# A minibinder for a PIN-family toxin, one variant at a time

The target is the PIN-family toxin component of a toxin-antitoxin system from an Anaerolineae bacterium, possibly one domain of it.

Target sequence: MPTAVIDLTEMVRMAMQGPKRSLLFKAWESRAFVWITSEKIVAEFIEVAHRPKLQRMIRPLVLDAVVEAIRINSRFVTPAAKFPPCRDPKDNIIIATAVAAQSDFIVTSDNDMLDDEALSLALSEYHIRAILPSEFLDLL

Starting minibinder sequence: GLFEEFDPELKEVLSKYDENDEDIKEFIENLTDSLEYKDASSEEELLELAEFAFYPEFKEKLEKKGYSEEEIKEIFRASAKFVFKKEGLI

Modelled complex:
């Protein structure tokens, strides 16, 4: 069963779409993959999701349900102290979590992770692949 | 059904395409389900949020059907605007 860390942008998109409509959430709910995360990722997700602009499309009860599902059903790890850094430091927590868990994938739409050849090579030494959500869903 | 209630602006855009397209219907339903009715917002802000949430998937599905990016943007925006009006947000 594939293991994946999901980046914050995709978690926000998932909360905006809702559990009934998000293909990534539905795949996870059907147990097509193991969602790996950390308390730092979930805390930042909650903080971002409470920003006023995003609250217009993230229903509070949906957010609460998504967060509760993550806390109950995902695998939590402590982020690694050593990891290959991303050009954008906001993504370092995602990489550190994936390294700590030895996850198969990082699911992201961020070109700083997808198009950085040096980062991709470094991640491949950990057997980690950064992958678009649509490509990830096609593998399942 | 839902599509019998399309406003004239959306009907005009869809007259150039397949008005019964299931991916367009699905987007309209998904956007409707995701909206929160707390505050009025500008159409531009609402469109930005809808694009963030739904446009990547919508674009991919319609590209596979042979739509150009310009056609996809036109359909997306007209469909989103219809939803915003129907939900009383604009």
């Amino acid at each position: 069963m594939p293991t994946a860390v999901i980046d914050l942008t995709e978690m926000v998109r998932m909360a905006m779409q809702g559990p009934k409509r998000s293909l990534l959430f539905k795949a996870w709910e059907s147990r097509a993959f193991v969602w790996i995360t950390s308390e730092k990722i979930v805390a930042e997700f909650i903080e971002v999701a409470h920003r006023p602009k995003l609250q217009r499309m993230i229903r509070p009860l949906v957010l609460d349900a998504v967060v509760e599902a993550i806390r109950i059903n995902s695998r939590f790890v402590t982020p690694a102290a050593k990891f290959p850094p991303c050009r954008d430091p906001k993504d370092n927590i995602i990489i550190a979590t994936a390294v700590a868990a030895q996850s198969d994938f990082i699911v992201t739409s961020d070109n700083d992770m997808l198009d950085d050849e040096a980062l991709s090579l470094a991640l491949s030494e950990y057997h980690i692949r950064a992958i678009l959500p649509s490509e990830f869903l096609d593998l399942l | 059904g839902l599509f019998e209630e399309f406003d004239p602006e959306l009907k005009e855009v869809l007259s150039k395409y397949d008005e019964n397209d299931e991916d367009i219907k699905e987007f309209i339903e998904n956007l409707t389900d995701s909206l929160e009715y707390k505050d009025a917002s500008s159409e531009e802000e609402l469109l930005e949020l809808a694009e963030f949430a739904f446009y990547p998937e919508f674009k991919e599905k319609l590209e596979k059907k042979g739509y150009s990016e310009e056609e996809i943007k036109e359909i997306f925006r007209a469909s989103a605007k219809f939803v915003f009006k129907k939900e009383g947000l604009i």

Nobody has measured binding here: the structures and the effects of every change come from a structure prediction model.

## L31Q/A53E

The first variant made two changes to the starting design. L31, in the binder's second helix, just reached the target's M57. A53, in the third helix, packed against the target's M16, and its backbone hydrogen-bonded to Q17.

Computed binding went down sharply. The model gave no trustworthy placement for Q31 or E53, so their new contacts can't be read. A long, charged glutamate probably suits the space beside M16 poorly, but the two changes were not separated. The parent sequence stayed as it was.

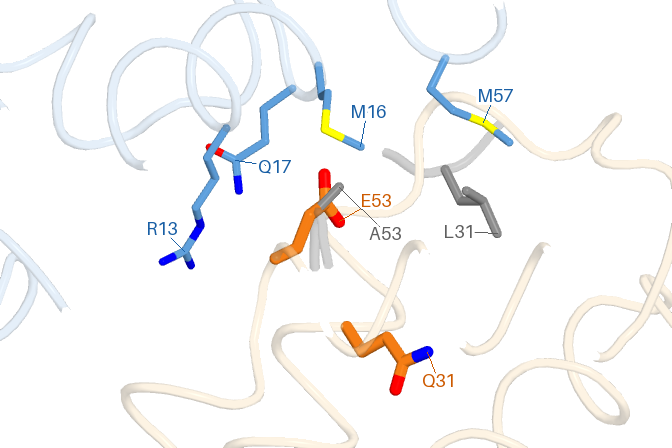
Close-up of L31Q and A53E near the target's R13, M16, Q17 and M57, with the old side chains in gray, the new ones in orange and the target's residues in blue. These views use one predicted model apiece and draw its polar contacts as dashes; a bond that most other predictions lack is treated as absent in the text.

## K25E

K25 lies in helix 2 and had no lasting contact with the target. This variant reversed its charge.

Computed binding was essentially unchanged. E25 made no steady contact either, as expected for a position away from the interface. Elsewhere, the binder's L35 no longer packed on the target's M57 in this model. The change was not carried forward.

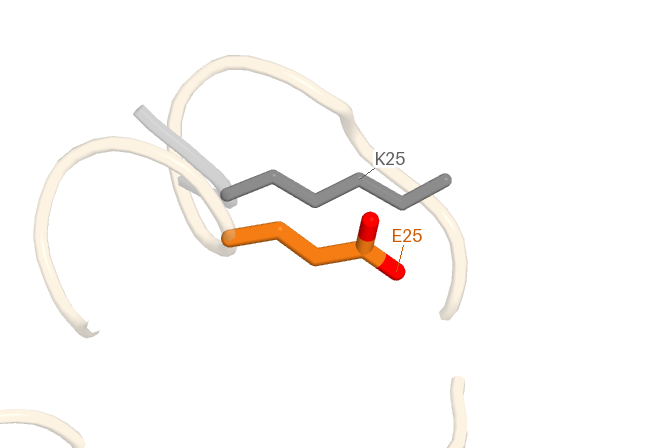
Close-up of K25E, with no target residue close enough to be drawn.

## L49N

L49, on helix 3, packed against the target's K53, R56 and M57. The change put a polar asparagine in its place.

Computed binding went down, and the parent sequence was kept. The new side chain had no reliable modelled position. The likely reason is polarity: asparagine is a poor substitute for leucine's greasy surface, especially against M57.

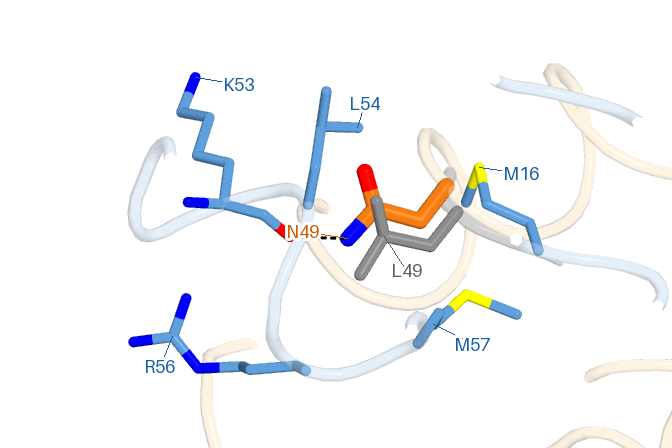
Close-up of L49N near the target's M16, K53, L54, R56 and M57.

## E29Y/A40K

E29, in helix 2, sat at the edge of the target's R21. A40, in the loop before helix 3, had no steady contact. This variant changed both.

Computed binding went up, and the variant became the new parent sequence. Y29 still only grazed R21, and K40 lightly touched R56. The clearer gains were at unchanged binder residues: E36 now packed on R59 and formed a salt bridge with it, while L46 packed on R56. The contacts at the two changed positions don't explain the improvement.

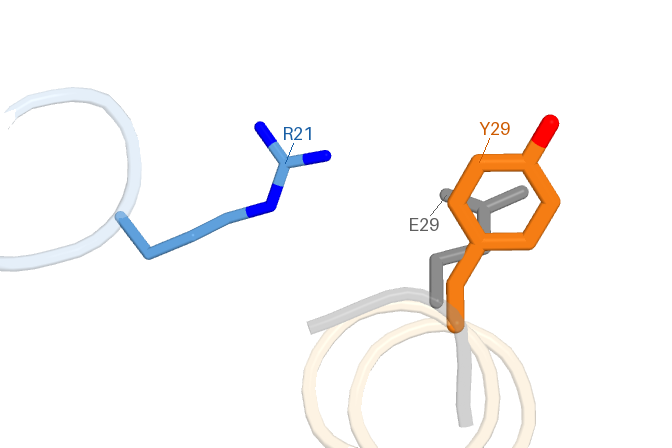
Close-up of E29Y near the target's R21.

## D39Q

D39 is a loop residue whose backbone hydrogen-bonded to the target's R56. The change removed its negative charge while keeping a polar side chain.

Computed binding went down, so D39 stayed. Q39 kept the backbone hydrogen bond, but the binder's L46 no longer packed on R56. Losing a negative charge close to an arginine may account for the drop.

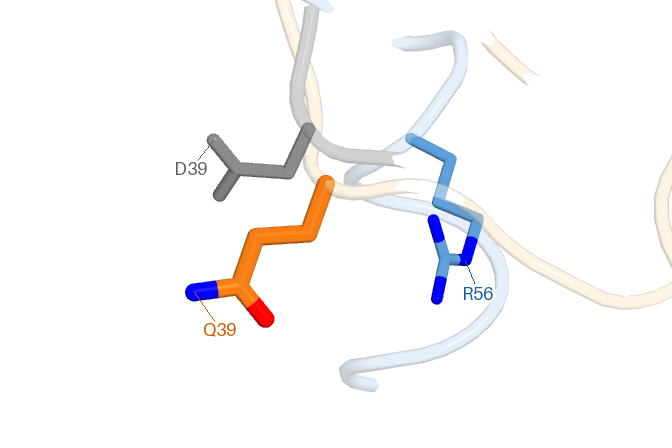
Close-up of D39Q near the target's R56.

## F6Y/Y29E/E36Y

Three changes came together. F6, in a loop, had no steady contact. Y29 still only brushed the target's R21, and Y29E restored the starting residue. E36, also in a loop, paired backbone to backbone with R56, and its side chain packed on R59 and formed a salt bridge with it.

Computed binding went up, and all three changes were carried forward. Y6 and E29 made no steady contact. Y36 kept the backbone pairing, gave up the salt bridge, and packed on R56, R59 and P60. The binder's L49 also gained packing on L54. A broad aromatic ring plausibly covers this mixed surface better than a small acid, though the variant doesn't isolate E36Y.

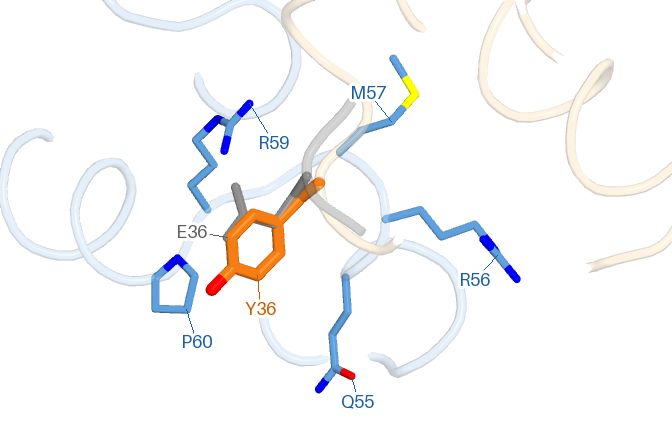
Close-up of E36Y near the target's Q55, R56, M57, R59 and P60.

## D33Y/L46M/L49K

D33, in helix 2, packed on the target's R21 and formed a salt bridge with it, while its backbone hydrogen-bonded to R59. In helix 3, L46 packed on R56, and L49 packed on M16, K53, L54, R56 and M57. This variant changed all three.

Computed binding went down, and the parent sequence was retained. Y33 kept its packing and backbone bond but could not keep the salt bridge. M46 lost steady contact, and K49 packed only on M57. The binder gained a hydrogen bond from the S34 side chain to the backbone of Q17, packing of Y36 on M57, and backbone pairing of K38 with R56. Against that, L35 lost its packing on M57, and the backbones of Y37 and D39 lost their hydrogen bonds to R56. Charge is a likely factor: one change removed an acid facing an arginine, and another put a lysine near K53 and R56.

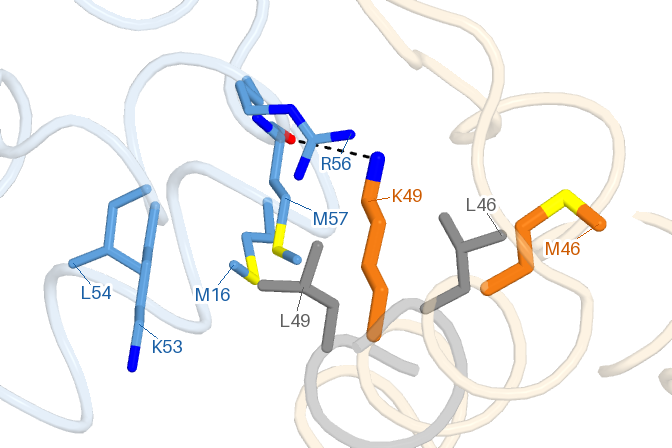
Close-up of L46M and L49K near the target's M16, K53, L54, R56 and M57.

## K40W/E57L

The backbone of K40, in the loop, hydrogen-bonded to the target's R56. E57, towards the end of helix 3, only skimmed Q17. Both became large hydrophobic residues.

Computed binding went down sharply, and neither change was kept. Neither new side chain could be placed with confidence, so the contacts offer no explanation and the two effects can't be told apart.

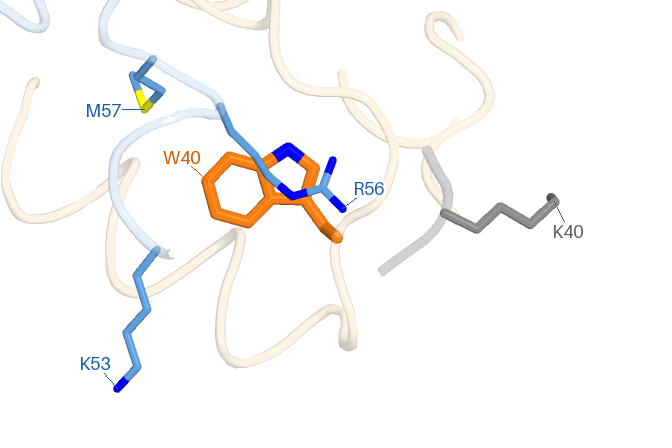
Close-up of K40W near the target's K53, R56 and M57, with the variant laid onto the earlier design's pose.

## K40E

This variant changed K40 alone, reversing its charge. As before, the parent residue's backbone hydrogen-bonded to the target's R56.

Computed binding went down, and K40 was kept. E40 retained the backbone bond, but other binder contacts disappeared: L35 packing on M57, Y36 packing on R56, and the hydrogen bond from Y37's backbone to R56. Simple charge attraction would have favored glutamate near R56, so it doesn't explain this result.

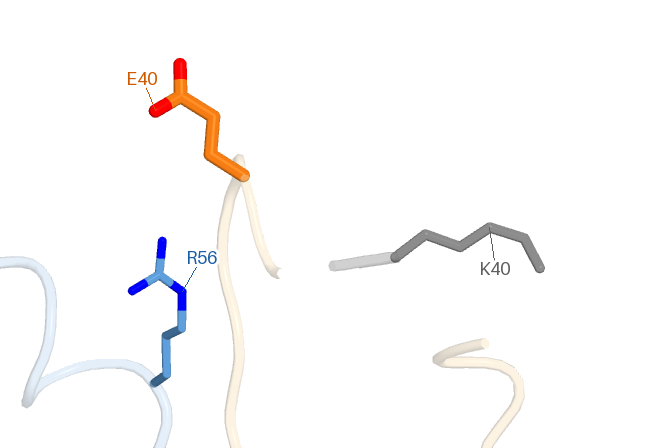
Close-up of K40E near the target's R56, with the old binder laid onto the new pose.

## Y36E/F52I

Y36 paired backbone to backbone with the target's R56 and packed on R56, R59 and P60. F52, in helix 3, packed on T9, V12, R13 and M16, with a backbone hydrogen bond to R13. One change restored the starting glutamate at position 36; the other replaced phenylalanine with a smaller hydrophobic residue.

Computed binding went down, leaving the parent sequence in place. E36 kept the backbone pairing and regained the salt bridge with R59, but packed only on R59. I52 kept its backbone bond and packed only on M16, while the binder's P56 gained packing on R13. The shared loss of aromatic surface is a reasonable explanation, though the share of each change is unknown.

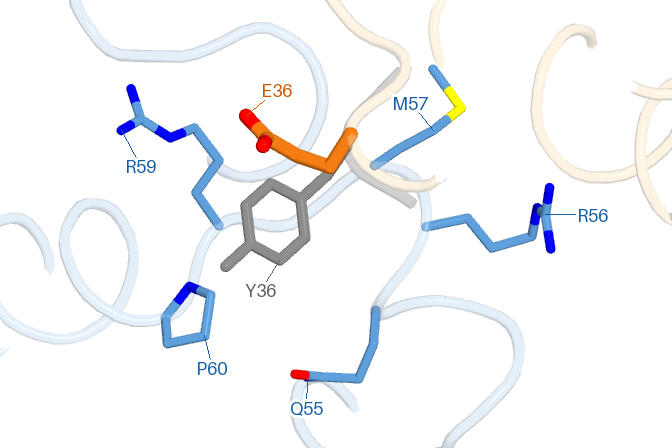
Close-up of Y36E near the target's Q55, R56, M57, R59 and P60.

## A50L

A50, on helix 3, came only just within reach of the target's M57. The change enlarged this small side chain.

Computed binding went down sharply, and A50 was kept. L50 did pack on M57, and the binder's E45 gained a salt bridge with R56. Yet N30 lost its hydrogen bond to R21, L35 its packing on M57, and Y36 its packing on R56. The added bulk probably disturbed neighboring contacts more than it helped locally.

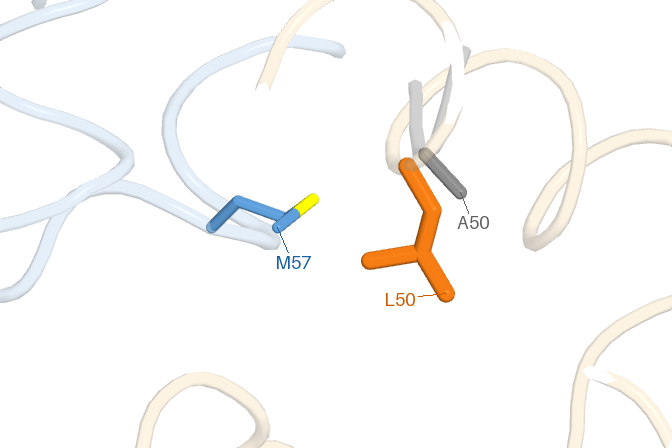
Close-up of A50L near the target's M57.

## N30D/E57K/L89Y

N30, in helix 2, hydrogen-bonded to the target's R21 and packed on it. E57 lay at the margin of Q17, and L89, near the binder's C-terminus, at the margin of R56. This variant changed all three.

Computed binding went down, so the parent sequence carried on. The binder was now modelled in a different pose, with D30 and Y89 out of steady contact and K57 packed on I72. Since the whole arrangement changed, these contacts can't show which change was responsible.

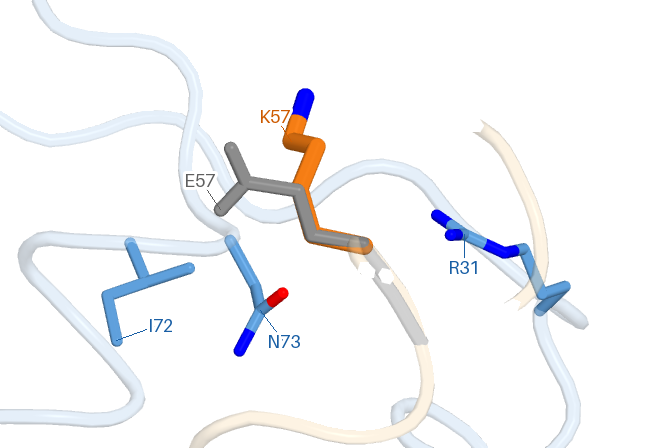
Close-up of E57K near the target's R31, I72 and N73, with the old binder laid onto the new pose.

## A53G

A53 again packed on the target's M16, with its backbone hydrogen-bonded to Q17. This variant made one change, trimming the side chain to a hydrogen.

Computed binding went up, and A53G entered the parent sequence. G53 gave up the packing on M16 but kept the backbone bond. Elsewhere in the binder, L31 and F84 gained packing on M57, and L35 gained a backbone hydrogen bond to R59. Y36 and L49 lost their packing on R56. The smaller residue probably lets the helix settle better against the target.

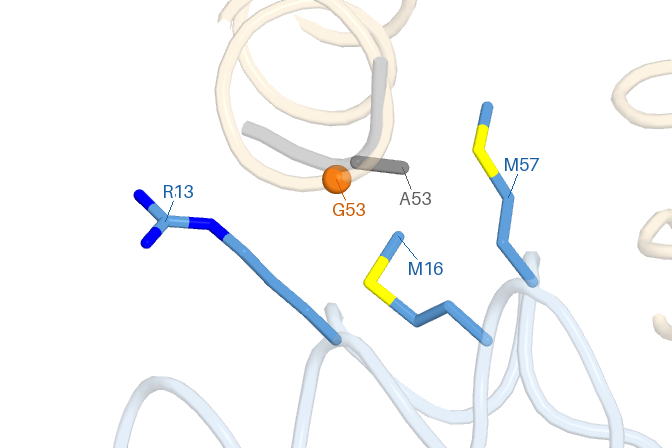
Close-up of A53G near the target's R13, M16 and M57.

## F54D/E60S

F54, in helix 3, packed on the target's M16 and Q17. Farther along the helix, E60 hydrogen-bonded to S134. This variant replaced the aromatic residue with an acid and the acid with a small polar residue.

Computed binding went down sharply, and both parent residues stayed. The pose shifted: D54 scarcely met Q17, and S60 hydrogen-bonded to N111 instead. The binder's Y36 now packed on R21, and E57 hydrogen-bonded to both the side chain and backbone of S134. Packing was lost between N30 and R21, and between M57 and both L31 and L35. Aspartate's poor fit beside M16 is a plausible cause, but E60S may have contributed.

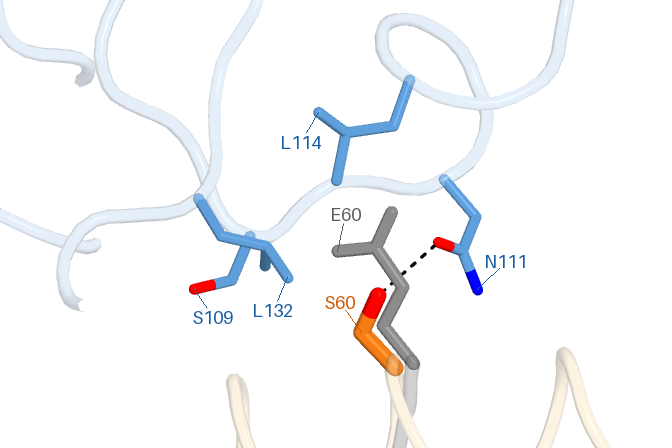
Close-up of E60S near the target's S109, N111, L114 and L132, with the old binder laid onto the new pose.

## Y36P/Y37F

Y36 still paired through its backbone with the target's R56 and packed on R59 and P60. Its loop neighbor Y37 packed on Q55 and R56. Both tyrosines were changed.

Computed binding went down sharply, and both tyrosines were retained. P36 packed on R56 but lost the backbone pairing, and F37 had no steady contact. The binder's E45 gained a salt bridge with R56, while D39 lost its backbone bond to R56, L49 its packing on M16, and F84 its packing on M57. Proline's restricted backbone is a likely contributor, though Y37F can't be excluded.

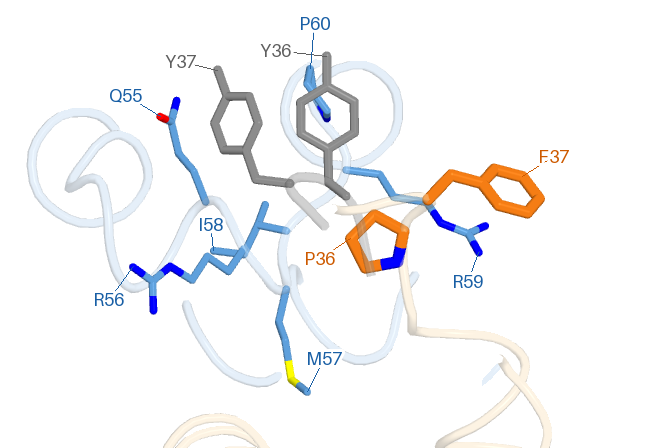
Close-up of Y36P and Y37F near the target's Q55, R56, M57, I58, R59 and P60.

## E57D/F82W

E57 now packed on the target's L23. F82, in helix 4, had no steady contact. The variant shortened the acid and exchanged one aromatic residue for another.

Computed binding went up, and both changes joined the parent sequence. D57 hydrogen-bonded to Q17, while W82 remained out of steady contact. The binder's E60 now sat close to D138, an unfavorable pairing of like charges. The new polar contact at Q17 may explain the gain, but F82W was not tested separately.

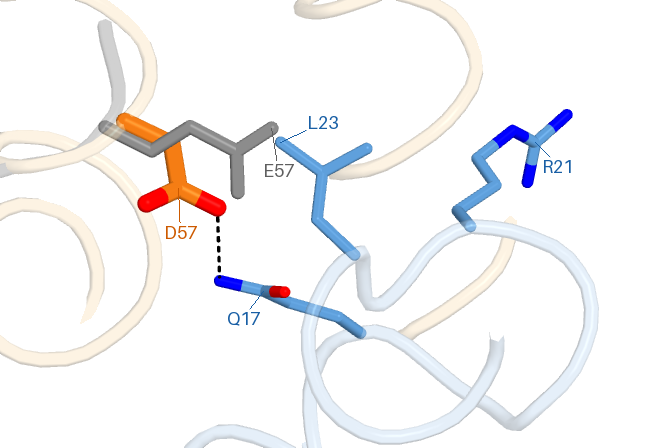
Close-up of E57D near the target's Q17, R21 and L23.

## N30D/D33E/Y37F

N30 packed on the target's R21. D33 formed a salt bridge with R21, and its backbone hydrogen-bonded to R59. Y37 packed on Q55 and R56. All three were changed.

Computed binding went down sharply, and none was adopted. Locally, little seemed amiss: D30 kept its packing and added a salt bridge with R21, E33 preserved D33's contacts, and F37 kept its packing and gained a backbone bond to R56. The binder's A50 lost its packing on M57, but the contacts don't account for so large a fall.

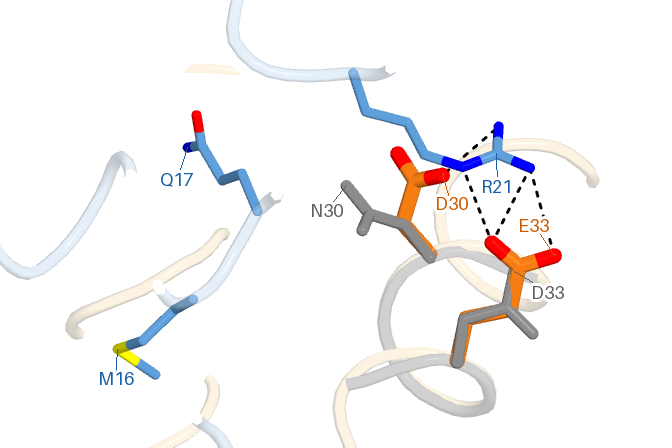
Close-up of N30D and D33E near the target's M16, Q17 and R21.

## G53E/D57Y

G53's backbone hydrogen-bonded to the target's Q17, as did D57. This variant put much larger side chains at both positions.

Computed binding went down sharply, so G53 and D57 remained. Neither new residue had a dependable modelled position. Bulk is a likely problem along this stretch of helix 3, although the variant doesn't show which change mattered more.

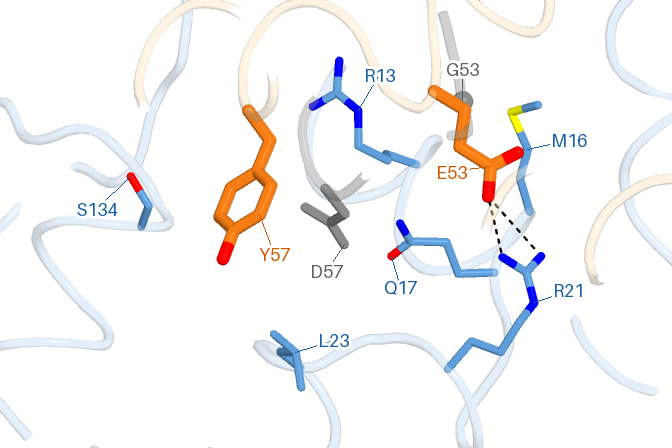
Close-up of G53E and D57Y near the target's R13, M16, Q17, R21, L23 and S134.

## G53A/D57E

The same two residues, still hydrogen-bonded to the target's Q17, were changed back to those of the starting design.

Computed binding again went down sharply, and the parent sequence stood. A53 regained packing on M16 and kept its backbone bond, but E57 only skirted Q17 and L23. The binder's N30 gained a hydrogen bond to R21, and L46 and L49 gained packing on R56. In exchange, L31, S34 and A50 lost their packing on M57. Even small increases in size seem poorly tolerated here, with the two contributions unresolved.

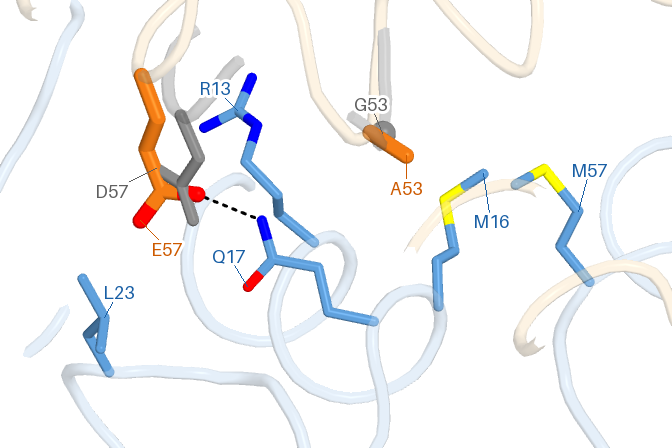
Close-up of G53A and D57E near the target's R13, M16, Q17, L23 and M57.

## The overall best design

The parent sequence from E57D/F82W remained the best. It differs from the start by F6Y, E36Y, A40K, A53G, E57D and F82W, and its computed binding was far higher.

Final sequence: GLFEEYDPELKEVLSKYDENDEDIKEFIENLTDSLYYKDKSSEEELLELAEFGFYPDFKEKLEKKGYSEEEIKEIFRASAKWVFKKEGLI

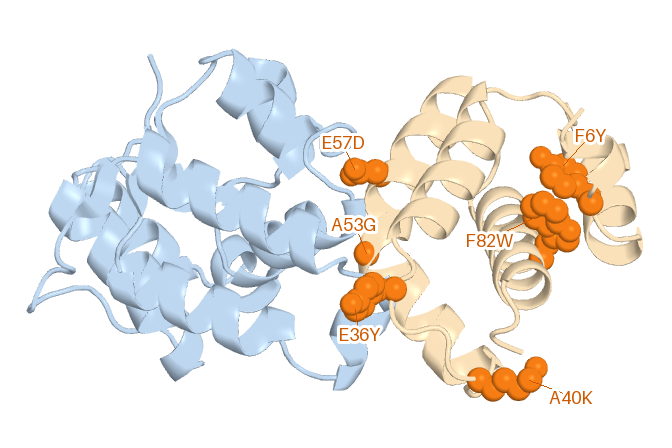
The whole final complex, with the target in pale blue, the binder in pale orange, and the side chains that differ from the start as orange spheres.

## What this target wants from a binder

The predictions favor a closely fitted third helix. Position 53 wants glycine: A53G helped on its own, and the variants with alanine or glutamate there scored lower, though in company. Position 50 should stay small, since leucine alone caused a large drop despite touching the target's M57. Position 49 wants leucine against M16, K53, L54 and M57; asparagine alone was worse, and lysine did poorly alongside other changes. Phenylalanine is favored at 52, against T9, V12, R13 and M16, and at 54, against M16 and Q17, but their replacements were tested only in combinations.

The target's R21, R56 and R59 shape the other side of the interface. D33 suits R21, and D39 is preferred near R56. Negative charge is not a general remedy, however: K40E was worse on its own, and the variants carrying N30D or D33E also fell. In the loop, Y36 offers an aromatic surface to R59 and P60 while its backbone pairs with R56. Y37 packs beside it, and both variants with phenylalanine there did worse, in company.

Aspartate is the favored residue at 57, where it reaches Q17, though it arrived with F82W. K25 sits away from the interface and tolerated a charge reversal. E60, close to the target's D138, is a possible weak spot; its one replacement came with F54D, so a better choice remains open.

Overall, the predictions favor leucine and aromatic surface around M16 and M57, and selected acids near the arginines. They advise against bulk at 50 and 53, polar or charged replacements at 49, and proline at 36, with that last lesson less certain because Y37 changed too.